Student: A tyrosine on one of the target's helices, flanked by lysine and phenylalanine, marks this site. The target is a DUF4443 domain-containing protein from a Thermoprotei archaeon, and the binder is an antibody Fv, numbered sequentially along each chain.

Target: MRLEELVVLLTIRYCGRAGRYQLSELLGLGEGKIRRILNKLKSEDLIEVKRGGSKLTEKGEKAIEEALAKMRVKKAIFFRGLEDDLKDKLLVCFQLKSVELGNIIELRDIAVREGAEGALIGVVKNREIFLPPDLGFLSKYFPKMWKYLKKSLIFEPSDVVVLSFSKDYGKALAGGIAIVRRLSARNL

Starting binder: VH: QVQLVQSGAEVKKPGASVKVSCKASGYDFHAYYISWVRQAPGQGIEWMGWILAILLQINYAQKVQGRVTMTTDRSTSTAYMDLRSLRSDDTAVYYCARQKRIKVEGDTPDADRNVWGQGTTVTVSS VL: DVVMTQSPLSLPVTLGQPASISCRSSQSLLDSNGNTNLNWFQQRPGQSPRRLIYKASNRESGVPDRFSGSGSGTDFTLKISRVEAEDVGFYYCMQDFQSTYTFGGGTKVEIK

In silico complex, binder last:
């Protein structure tokens, strides 16, 4: 699966159902390119096209999970900011298997170069999310986000949580994927 | 109490760099927006950027984009502003200021208090 | 960037009389939480700026009640009900609504 195909599938999953023009607007890609990608995904039975746009098939959901697993991603969830300082932002969250983080500021800079407004990076510790190197637990600063993530993620020790955010969906997604790809490459 | 203490005055030649420090005490440093501003002699206040450590988020004013780097050191609760390729029109007093906090439930009134450093004079002359 | 326009640039005042400073923003400063992200700062000669007003109308702790802020949307006013000698200096409006903050050009308050 090509990265651009995964990006389109993840976006359809986020929307539930998405039309060609909606996908073009969200991702900042030309409508002709989106149509070509959708035609390929349909020919592979990963989506079904109905009035109102494309929706994932069961095979499409499985294909997303297999592609994410190749990048060490256990879960990908997207949600609107719940705290006041993030309320107008979309957060793209990737949970990864344990991986060496290195310099947190470099990881944030990767997301910003892709157009994200910032990033939040944590490590699962004692069933909470710790913000390295010493900022403490996510729940101290973002209690509403913590309650949501607690219900949404499977907490295994040392798993990594990457959150990229922006007012712009495409930029938040691009930022998150860029960090994930950087972290996946370090272990190969 | 809540305090921002800046590094001392600097005299620089054109083309050099300057790094101003701002040491914070008495509060949860990482949860606040820290702004850097400057004021040239006889001029108004110009915003240079802010940094928010908890979100790893930085934003620079367009006029100084590419010449400025803002960082923090968590172990010393210190913010830094590094301005490169100095010109004579960079001569100014540079201030750090604690701006707003990330909102959490149960914030005390003191959590929103604006606090300024004492200023750092940077003179750029040949 | 949001442009902040102050008037007047210079405001000569008589002690004990009211004074008023206007600030206009190039766009609304109302955020999704219902807050208006407009601040007023005072800078006395030789001193660091200090905030007088935040969220358009809230007075900072320790600021005398002769200072008040008002306005909404794009038009804002700082009022001093009775000017005292210690009120001499520069006054700035500032928006912290957008990701880039901006100050107004300033208003010099001086005694006639």
């Amino acid at each position: 699966m090509r990265l651009e195909e995964l990006v389109v599938l993840l976006t359809i999953r986020y929307c539930g159902r998405a039309g060609r023009y909606q996908l073009s607007e969200l991702l900042g890609l030309g409508e002709g390119k989106i149509r070509r990608i959708l035609n390929k995904l349909k020919s592979e039975d990963l989506i079904e096209v109905k009035r109102g746009g494309s929706k994932l098939t069961e095979k499409g959901e499985k294909a997303i999970e297999e592609a994410l697993a190749k990048m060490r991603v256990k879960k990908a969830i997207f949600f609107r900011g719940l705290e006041d300082d993030l309320k107008d932002k979309l957060l793209v969250c990737f949970q990864l298997k344990s991986v060496e983080l290195g310099n947190i500021i470099e990881l944030r800079d990767i997301a910003v170069r892709e157009g994200a407004e910032g990033a939040l990076i944590g490590v699962v510790k004692n069933r909470e999310i710790f913000l390295p190197p010493d900022l403490g637990f996510l729940s101290k600063y973002f209690p509403k986000m913590w309650k949501y993530l607690k219900k949404s993620l499977i907490f295994e020790p040392s798993d990594v949580v990457v959150l990229s955010f922006s007012k712009d969906y495409g930029k938040a997604l691009a930022g998150g994927i860029a960090i994930v790809r950087r972290l996946s490459a370090r272990n190969l | 109490q809540v305090q921002l203490v800046q590094s001392g005055a600097e005299v620089k030649k054109p083309g050099a760099s300057v790094k101003v420090s701002c040491k914070a005490s008495g509060y949860d440093f990482h949860a606040y927006y820290i702004s850097w501003v400057r004021q040239a002699p006889g001029q108004g206040i110009e915003w240079m950027g802010w940094i928010l450590a908890i979100l790893l988020q930085i934003n620079y004013a367009q006029k100084v984009q590419g010449r400025v780097t803002m960082t923090t050191d968590r172990s010393t609760s210190t913010a830094y502003m590094d301005l490169r390729s100095l010109r004579s029109d960079d001569t100014a007093v540079y201030y750090c200021a604690r701006q707003k906090r990330i909102k959490v439930e149960g914030d005390t009134p003191d959590a929103d208090r604006n606090v300024w450093g004492q200023g750092t004079t940077v003179t750029v002359s040949s | 960037d949001v442009v902040m326009t102050q008037s007047p640039l210079s405001l000569p005042v008589t002690l004990g009389q009211p004074a008023s400073i206007s600030c206009r923003s190039s766009q609304s400063l109302l955020d999704s939480n219902g807050n208006t992200n407009l601040n007023w700062f005072q800078q006395r000669p030789g001193q660091s700026p200090r905030r007088l007003i935040y969220k358009a109308s809230n007075r900072e702790s320790g600021v005398p009640d002769r200072f008040s802020g008002s306005g909404s949307g794009t038009d804002f006013t700082l009022k001093i009900s009775r000017v005292e000698a210690e009120d001499v200096g520069f006054y700035y409006c500032m928006q912290d609504f957008q990701s880039t903050y901006t100050f107004g050009g300033g208003t010099k308050v001086e005694i006639k």

Tutor: That is Tyr141, which meets heavy Asp28, Ala31, Ile54 and Val104. All structures and binding effects here are computed estimates that experiments would have to confirm.

Student: How does heavy p.His30Tyr compare with the starting design?

Tutor: It probably matches it. Either ring rests on target Leu135 from CDR-H1, and a new contact between heavy Tyr33 and target Asp85 brings no clear benefit. His30 stays.

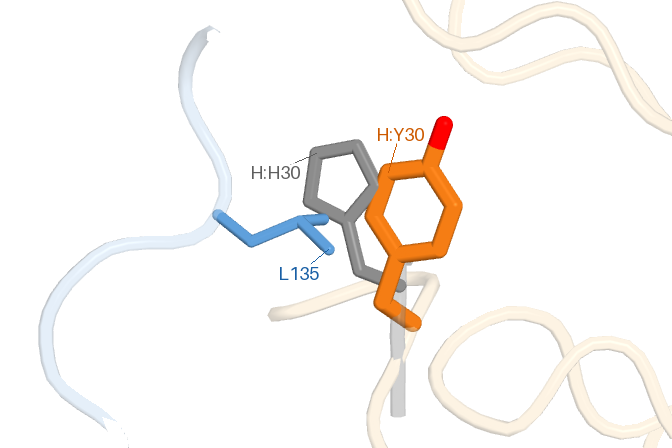
Heavy p.His30Tyr beside target Leu135, with the old side chain gray, the new one orange and target residues blue. These views use one predicted model apiece and draw its polar contacts as dashes; the discussion ignores those that don't recur across predictions.

Student: Does light p.Asn33Gln push affinity up or down?

Tutor: Neither, by prediction. This CDR-L1 residue gives up its hydrogen bond to target Lys87 and merely grazes Asp84, so that bond seems to matter little. Asn33 stays.

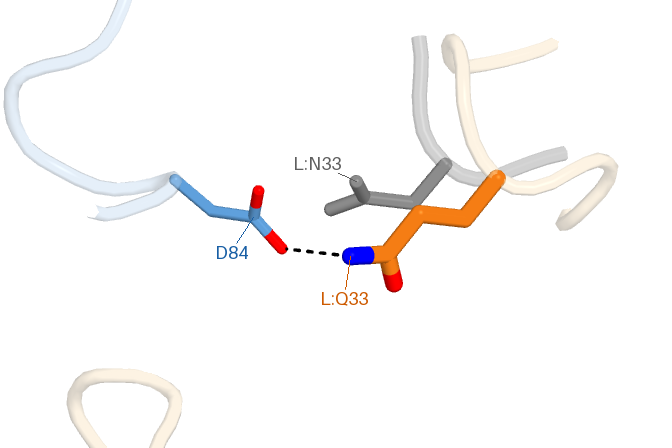
Light p.Asn33Gln near target Asp84, with the old binder overlaid on the new pose.

Student: What change is expected from heavy p.Arg101Leu with light p.Ser32Asp?

Tutor: A predicted decrease in affinity. Arg101 in CDR-H3 only brushes target Asp85, as Ser32 does Lys87, and the variant has no reliable pose. Both substitutions make the binder more negative near an acidic target loop, which may hurt.

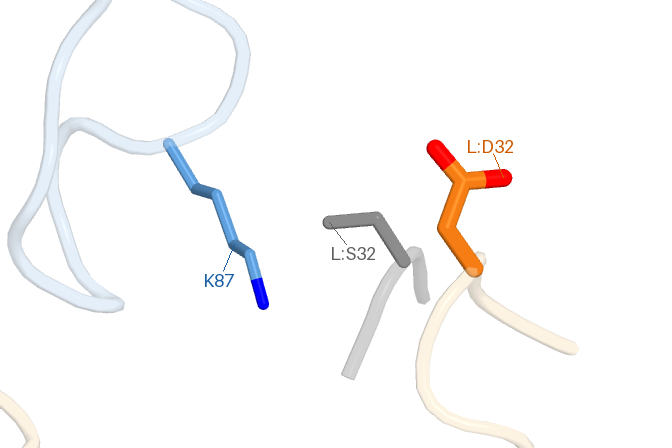
Light p.Ser32Asp near target Lys87, with the variant overlaid on the earlier pose.

Student: How does heavy p.Asp112Leu fare?

Tutor: It is predicted to outperform the start by a wide margin and becomes the running best. Neither side chain keeps steady contact with the target, so contacts don't explain this. Perhaps leucine settles CDR-H3, or shedding a negative charge helps.

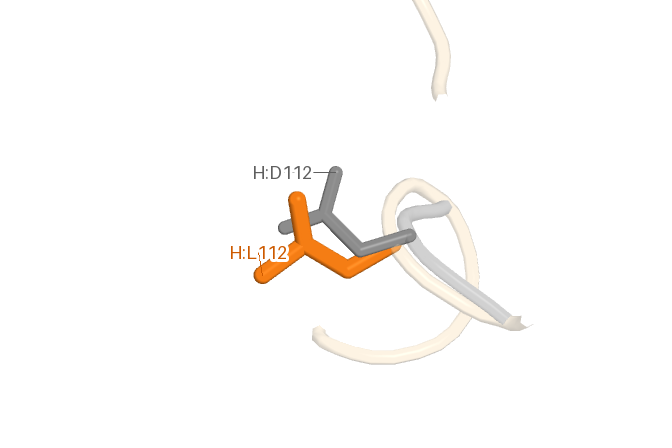
Heavy p.Asp112Leu, with no target residue close enough to draw.

Student: Which way does heavy p.Leu56Val move affinity?

Tutor: Sharply down, the predictions say. Leu56 in CDR-H2 lies against target Arg108 and hydrogen-bonds to it through the backbone. Valine leaves the pose uncertain. Being shorter and branched next to the backbone, it may disturb both interactions.

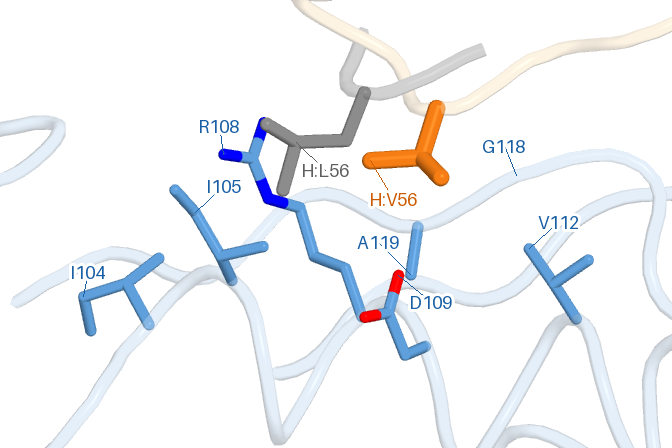
Heavy p.Leu56Val among target Ile104, Ile105 and Arg108.

Student: What should I expect from heavy p.His30Asn plus p.Arg101Ser?

Tutor: A large predicted decrease, with no dependable pose. The ring against target Leu135 goes, as does the arginine skimming Tyr141. Either loss could be responsible.

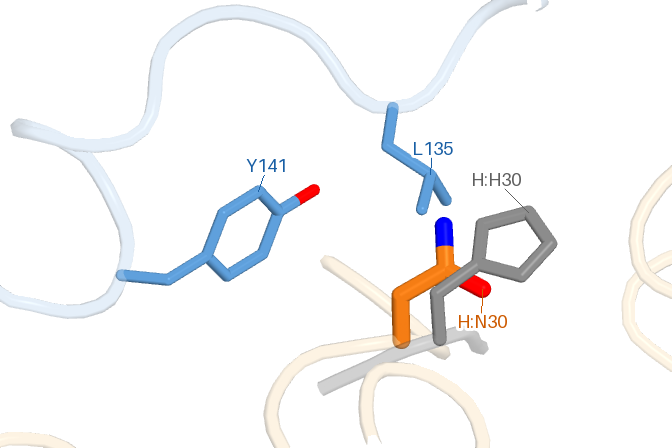
Heavy p.His30Asn with target Leu135 and Tyr141.

Student: Assess heavy p.Gln57Thr against the running best.

Tutor: It probably outperforms it, and is carried forward. Both residues lean on target Phe165 from CDR-H2, but compact threonine may sit there more easily. Heavy His30 also gains contact with Tyr141, while heavy Val104 leaves that ring and light Ser32 loses a hydrogen bond to Lys87.

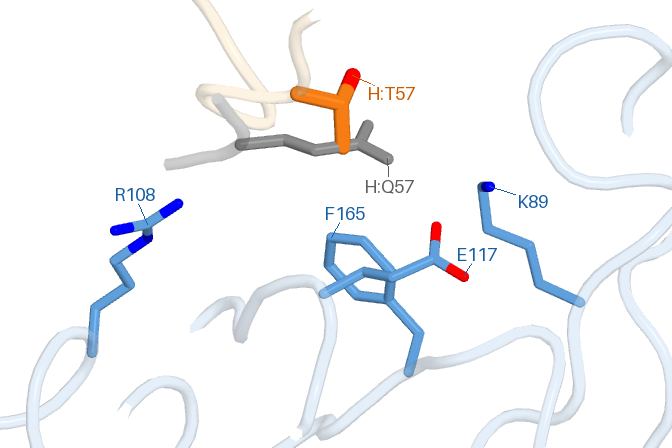
Heavy p.Gln57Thr near target Phe165, Lys89, Arg108 and Glu117.

Student: Up or down for heavy p.Asp28Thr with p.Leu55Tyr?

Tutor: Far down in predicted affinity, and no convincing pose emerges. Asp28 in CDR-H1 forms a salt bridge with target Lys140 and a hydrogen bond with Tyr141. Leu55 in CDR-H2 nestles among Leu86, Leu120, Phe142 and Phe165. Threonine lacks the charge and tyrosine may crowd that hydrophobic cluster, but I can't separate their effects.

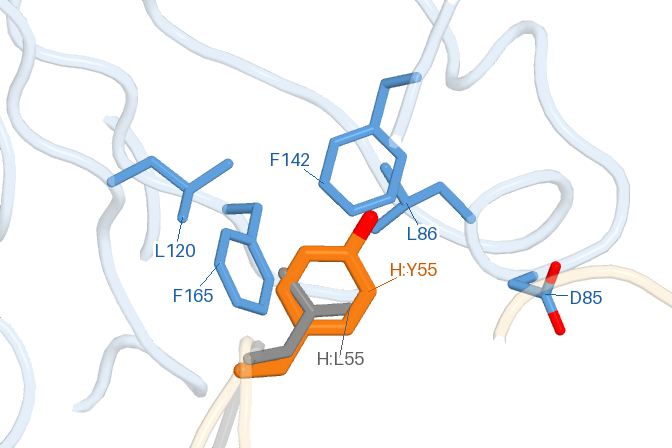
Heavy p.Leu55Tyr overlaid on the earlier pose, amid target Leu86, Leu120, Phe142 and Phe165.

Student: What is the expected change for heavy p.His30Trp and p.Ile102Leu?

Tutor: A steep computed decrease. Yet tryptophan still meets target Leu135 and Tyr141, and leucine in CDR-H3 still meets Asp85, Tyr141 and Phe142. Light Asn33 loses the hydrogen bond it now makes to Asp84, which hardly explains so much. The new shapes may simply fit less well.

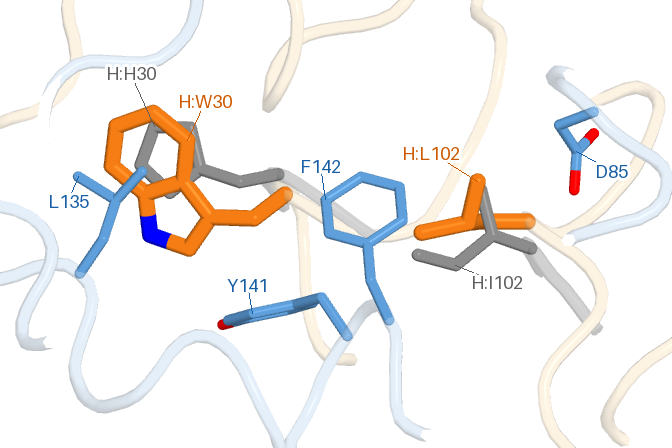
Heavy p.His30Trp and p.Ile102Leu with target Asp85, Leu135, Tyr141 and Phe142.

Student: How do heavy p.Asp28Leu and p.Ile54Lys measure up together?

Tutor: They probably underperform the running best badly, and the pose becomes unreliable. Leucine cannot make the aspartate's bonds to target Lys140 and Tyr141. Lysine brings a charge to where Ile54, in CDR-H2, presses against the rings of Tyr141 and Phe142. Either could be costly.

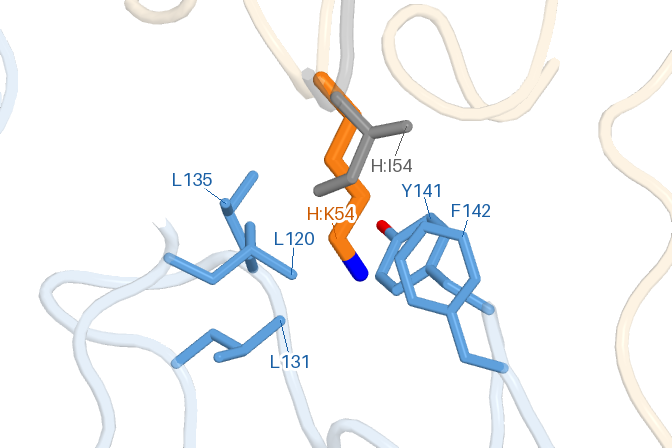
Heavy p.Ile54Lys overlaid on the earlier pose, near target Leu131, Leu135, Tyr141 and Phe142.

Student: Does heavy p.Ile54Glu alone raise or lower affinity?

Tutor: It is predicted to lower it greatly, again without a trustworthy pose. This isolates position 54. Together with the lysine design, it suggests that the target's aromatic patch wants a hydrophobic partner, since burying a charge means stripping away its water.

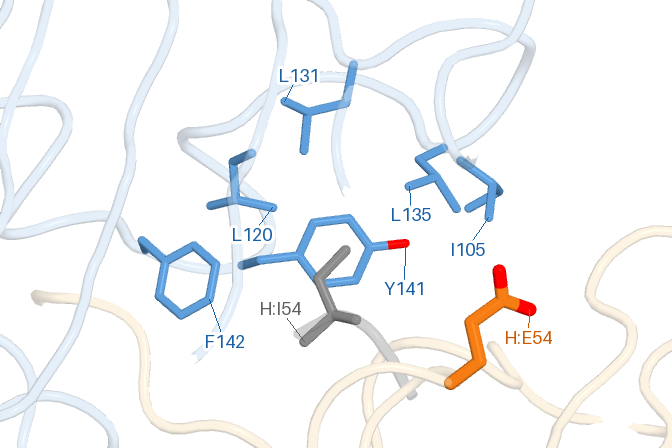
Heavy p.Ile54Glu overlaid on the earlier pose, near target Leu120, Leu131, Tyr141 and Phe142.

Student: What change do you expect with heavy p.Tyr33Arg and p.Ile102Gly?

Tutor: A modelled decrease. In CDR-H1, arginine trades tyrosine's hydrogen bond and packing with target Asp85 for a salt bridge. Heavy Arg101 also pairs with Asp85 and bonds to the Tyr141 backbone, and heavy Leu52 reaches Asp85. But glycine gives up Tyr141 and Phe142, only grazing Asp84 and Asp85, and heavy Lys103 loses its backbone bond to Asp85. The new contacts apparently don't repay those losses.

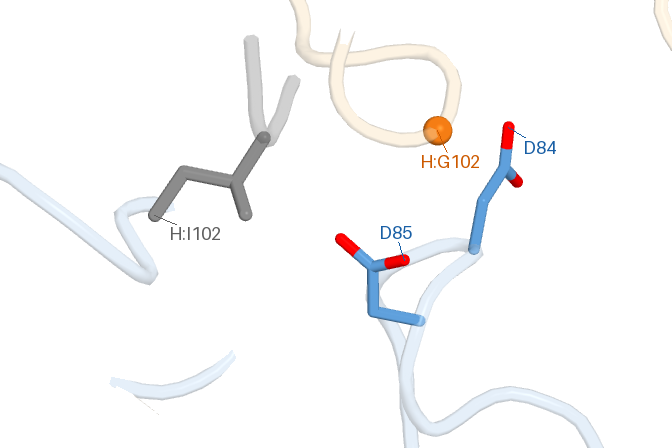
Heavy p.Ile102Gly near target Asp84 and Asp85, with the old binder overlaid on the new pose.

Student: Evaluate heavy p.Asp28Asn with light p.Asn33Ala.

Tutor: The pair probably underperforms the running best. Asparagine keeps the hydrogen bond to target Tyr141 but loses the packing there and the Lys140 salt bridge, while alanine drops the bond to Asp84. Every design replacing Asp28 fares worse, which hints that its charge matters, though each carries another substitution.

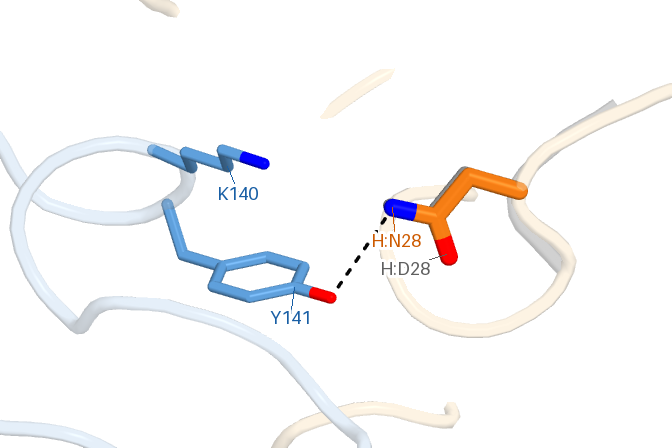
Heavy p.Asp28Asn with target Lys140 and Tyr141.

Student: On the current running best, does heavy p.His30Tyr shift affinity?

Tutor: In neither direction, the predictions suggest. Tyrosine covers target Leu135 and Tyr141 as histidine does, while heavy Ile102 slips off Phe142. Either ring seems to serve, and His30 remains.

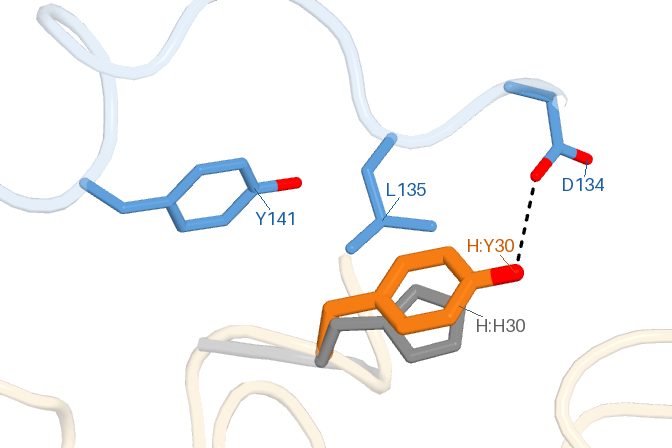
Heavy p.His30Tyr with target Asp134, Leu135 and Tyr141.

Student: What is the expected affinity change for heavy p.Asp110Glu?

Tutor: None to speak of is predicted. This CDR-H3 position has no lasting target contact either way, and the charge is preserved. Asp110 stays.

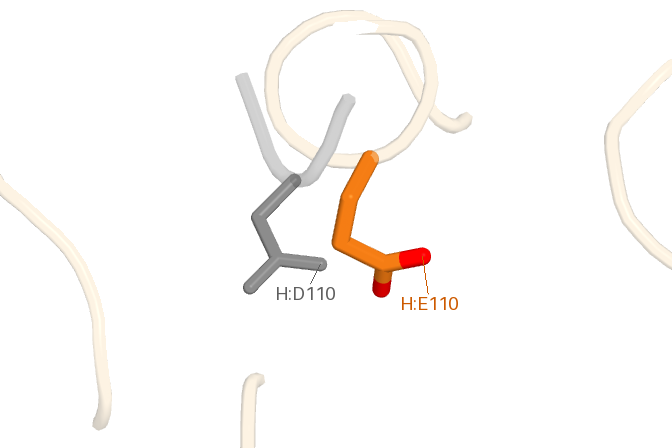
Heavy p.Asp110Glu, with no target residue near enough to show.

Student: Weigh heavy p.Gln99Phe plus p.Arg101Lys against the running best.

Tutor: The pair probably outperforms it, and both are kept. Position 99 has no steady target contact before or after, and lysine gives up arginine's faint touch on target Lys140. Heavy Ile102 leaves Phe142 and light Asn33 loses its bond to Asp84, so contacts don't account for the gain. CDR-H3 may be better organized. Lysine also retains the positive charge that the leucine and serine designs remove.

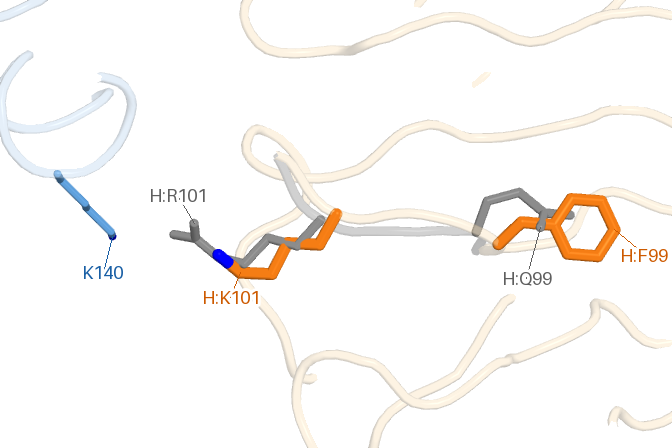
Heavy p.Gln99Phe and p.Arg101Lys with target Lys140.

Student: Do heavy p.Thr57Leu and p.Lys100Arg send affinity up or down?

Tutor: Well down, as computed. Leucine only skims target Phe165, Lys89 and Glu117, whereas threonine sits against Phe165, and heavy framework Arg74 loses contact with Ile105. Arginine at 100 in CDR-H3 turns a slight touch on Asp85 into a salt bridge, evidently without rescuing the design. Position 57 may prefer something small and polar, though the pairing leaves that uncertain.

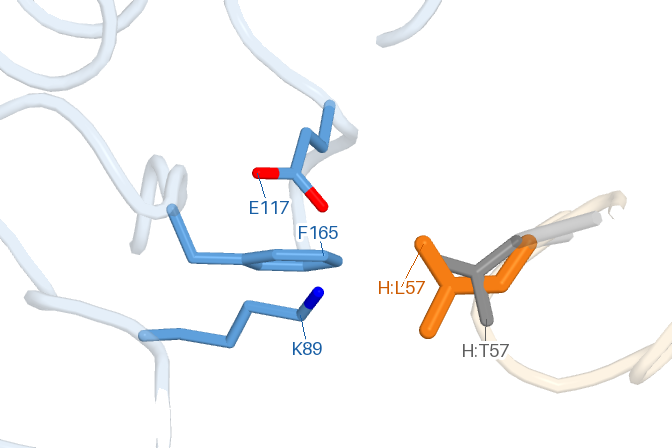
Heavy p.Thr57Leu near target Lys89, Glu117 and Phe165.

Student: Which design is best overall?

Tutor: The one with heavy p.Gln57Thr, p.Gln99Phe, p.Arg101Lys and p.Asp112Leu, and an unchanged light chain. It is predicted to bind far better than the start, with a confidently modelled interface.

Final binder: VH: QVQLVQSGAEVKKPGASVKVSCKASGYDFHAYYISWVRQAPGQGIEWMGWILAILLTINYAQKVQGRVTMTTDRSTSTAYMDLRSLRSDDTAVYYCARFKKIKVEGDTPDALRNVWGQGTTVTVSS VL: DVVMTQSPLSLPVTLGQPASISCRSSQSLLDSNGNTNLNWFQQRPGQSPRRLIYKASNRESGVPDRFSGSGSGTDFTLKISRVEAEDVGFYYCMQDFQSTYTFGGGTKVEIK

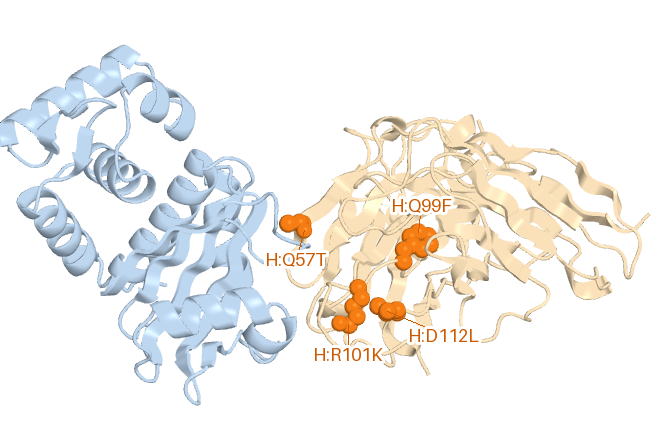
The final complex, with the target pale blue, the binder pale orange and side chains that differ from the start as orange spheres.

Student: So what does this target want from a binder?

Tutor: The predictions favor a hydrophobic CDR-H2: heavy Ile54 on target Tyr141 and Phe142, Leu55 among Leu86, Leu120, Phe142 and Phe165, and Leu56 against Arg108, with a compact Thr57 on Phe165. Around Tyr141 they favor an acidic heavy Asp28 paired with Lys140, histidine or tyrosine at heavy 30, and isoleucine at heavy 102. Heavy Tyr33 and Lys103 hold the target's Asp84 and Asp85 loop.

Away from direct contact, they favor leucine at heavy 112, and phenylalanine at 99 together with lysine at 101. They argue most clearly against a charge at heavy 54 or valine at 56. On paired evidence only, they also discourage removing the charge at heavy 28 or 101, adding bulk at 55, or trading away packing for salt bridges to Asp85.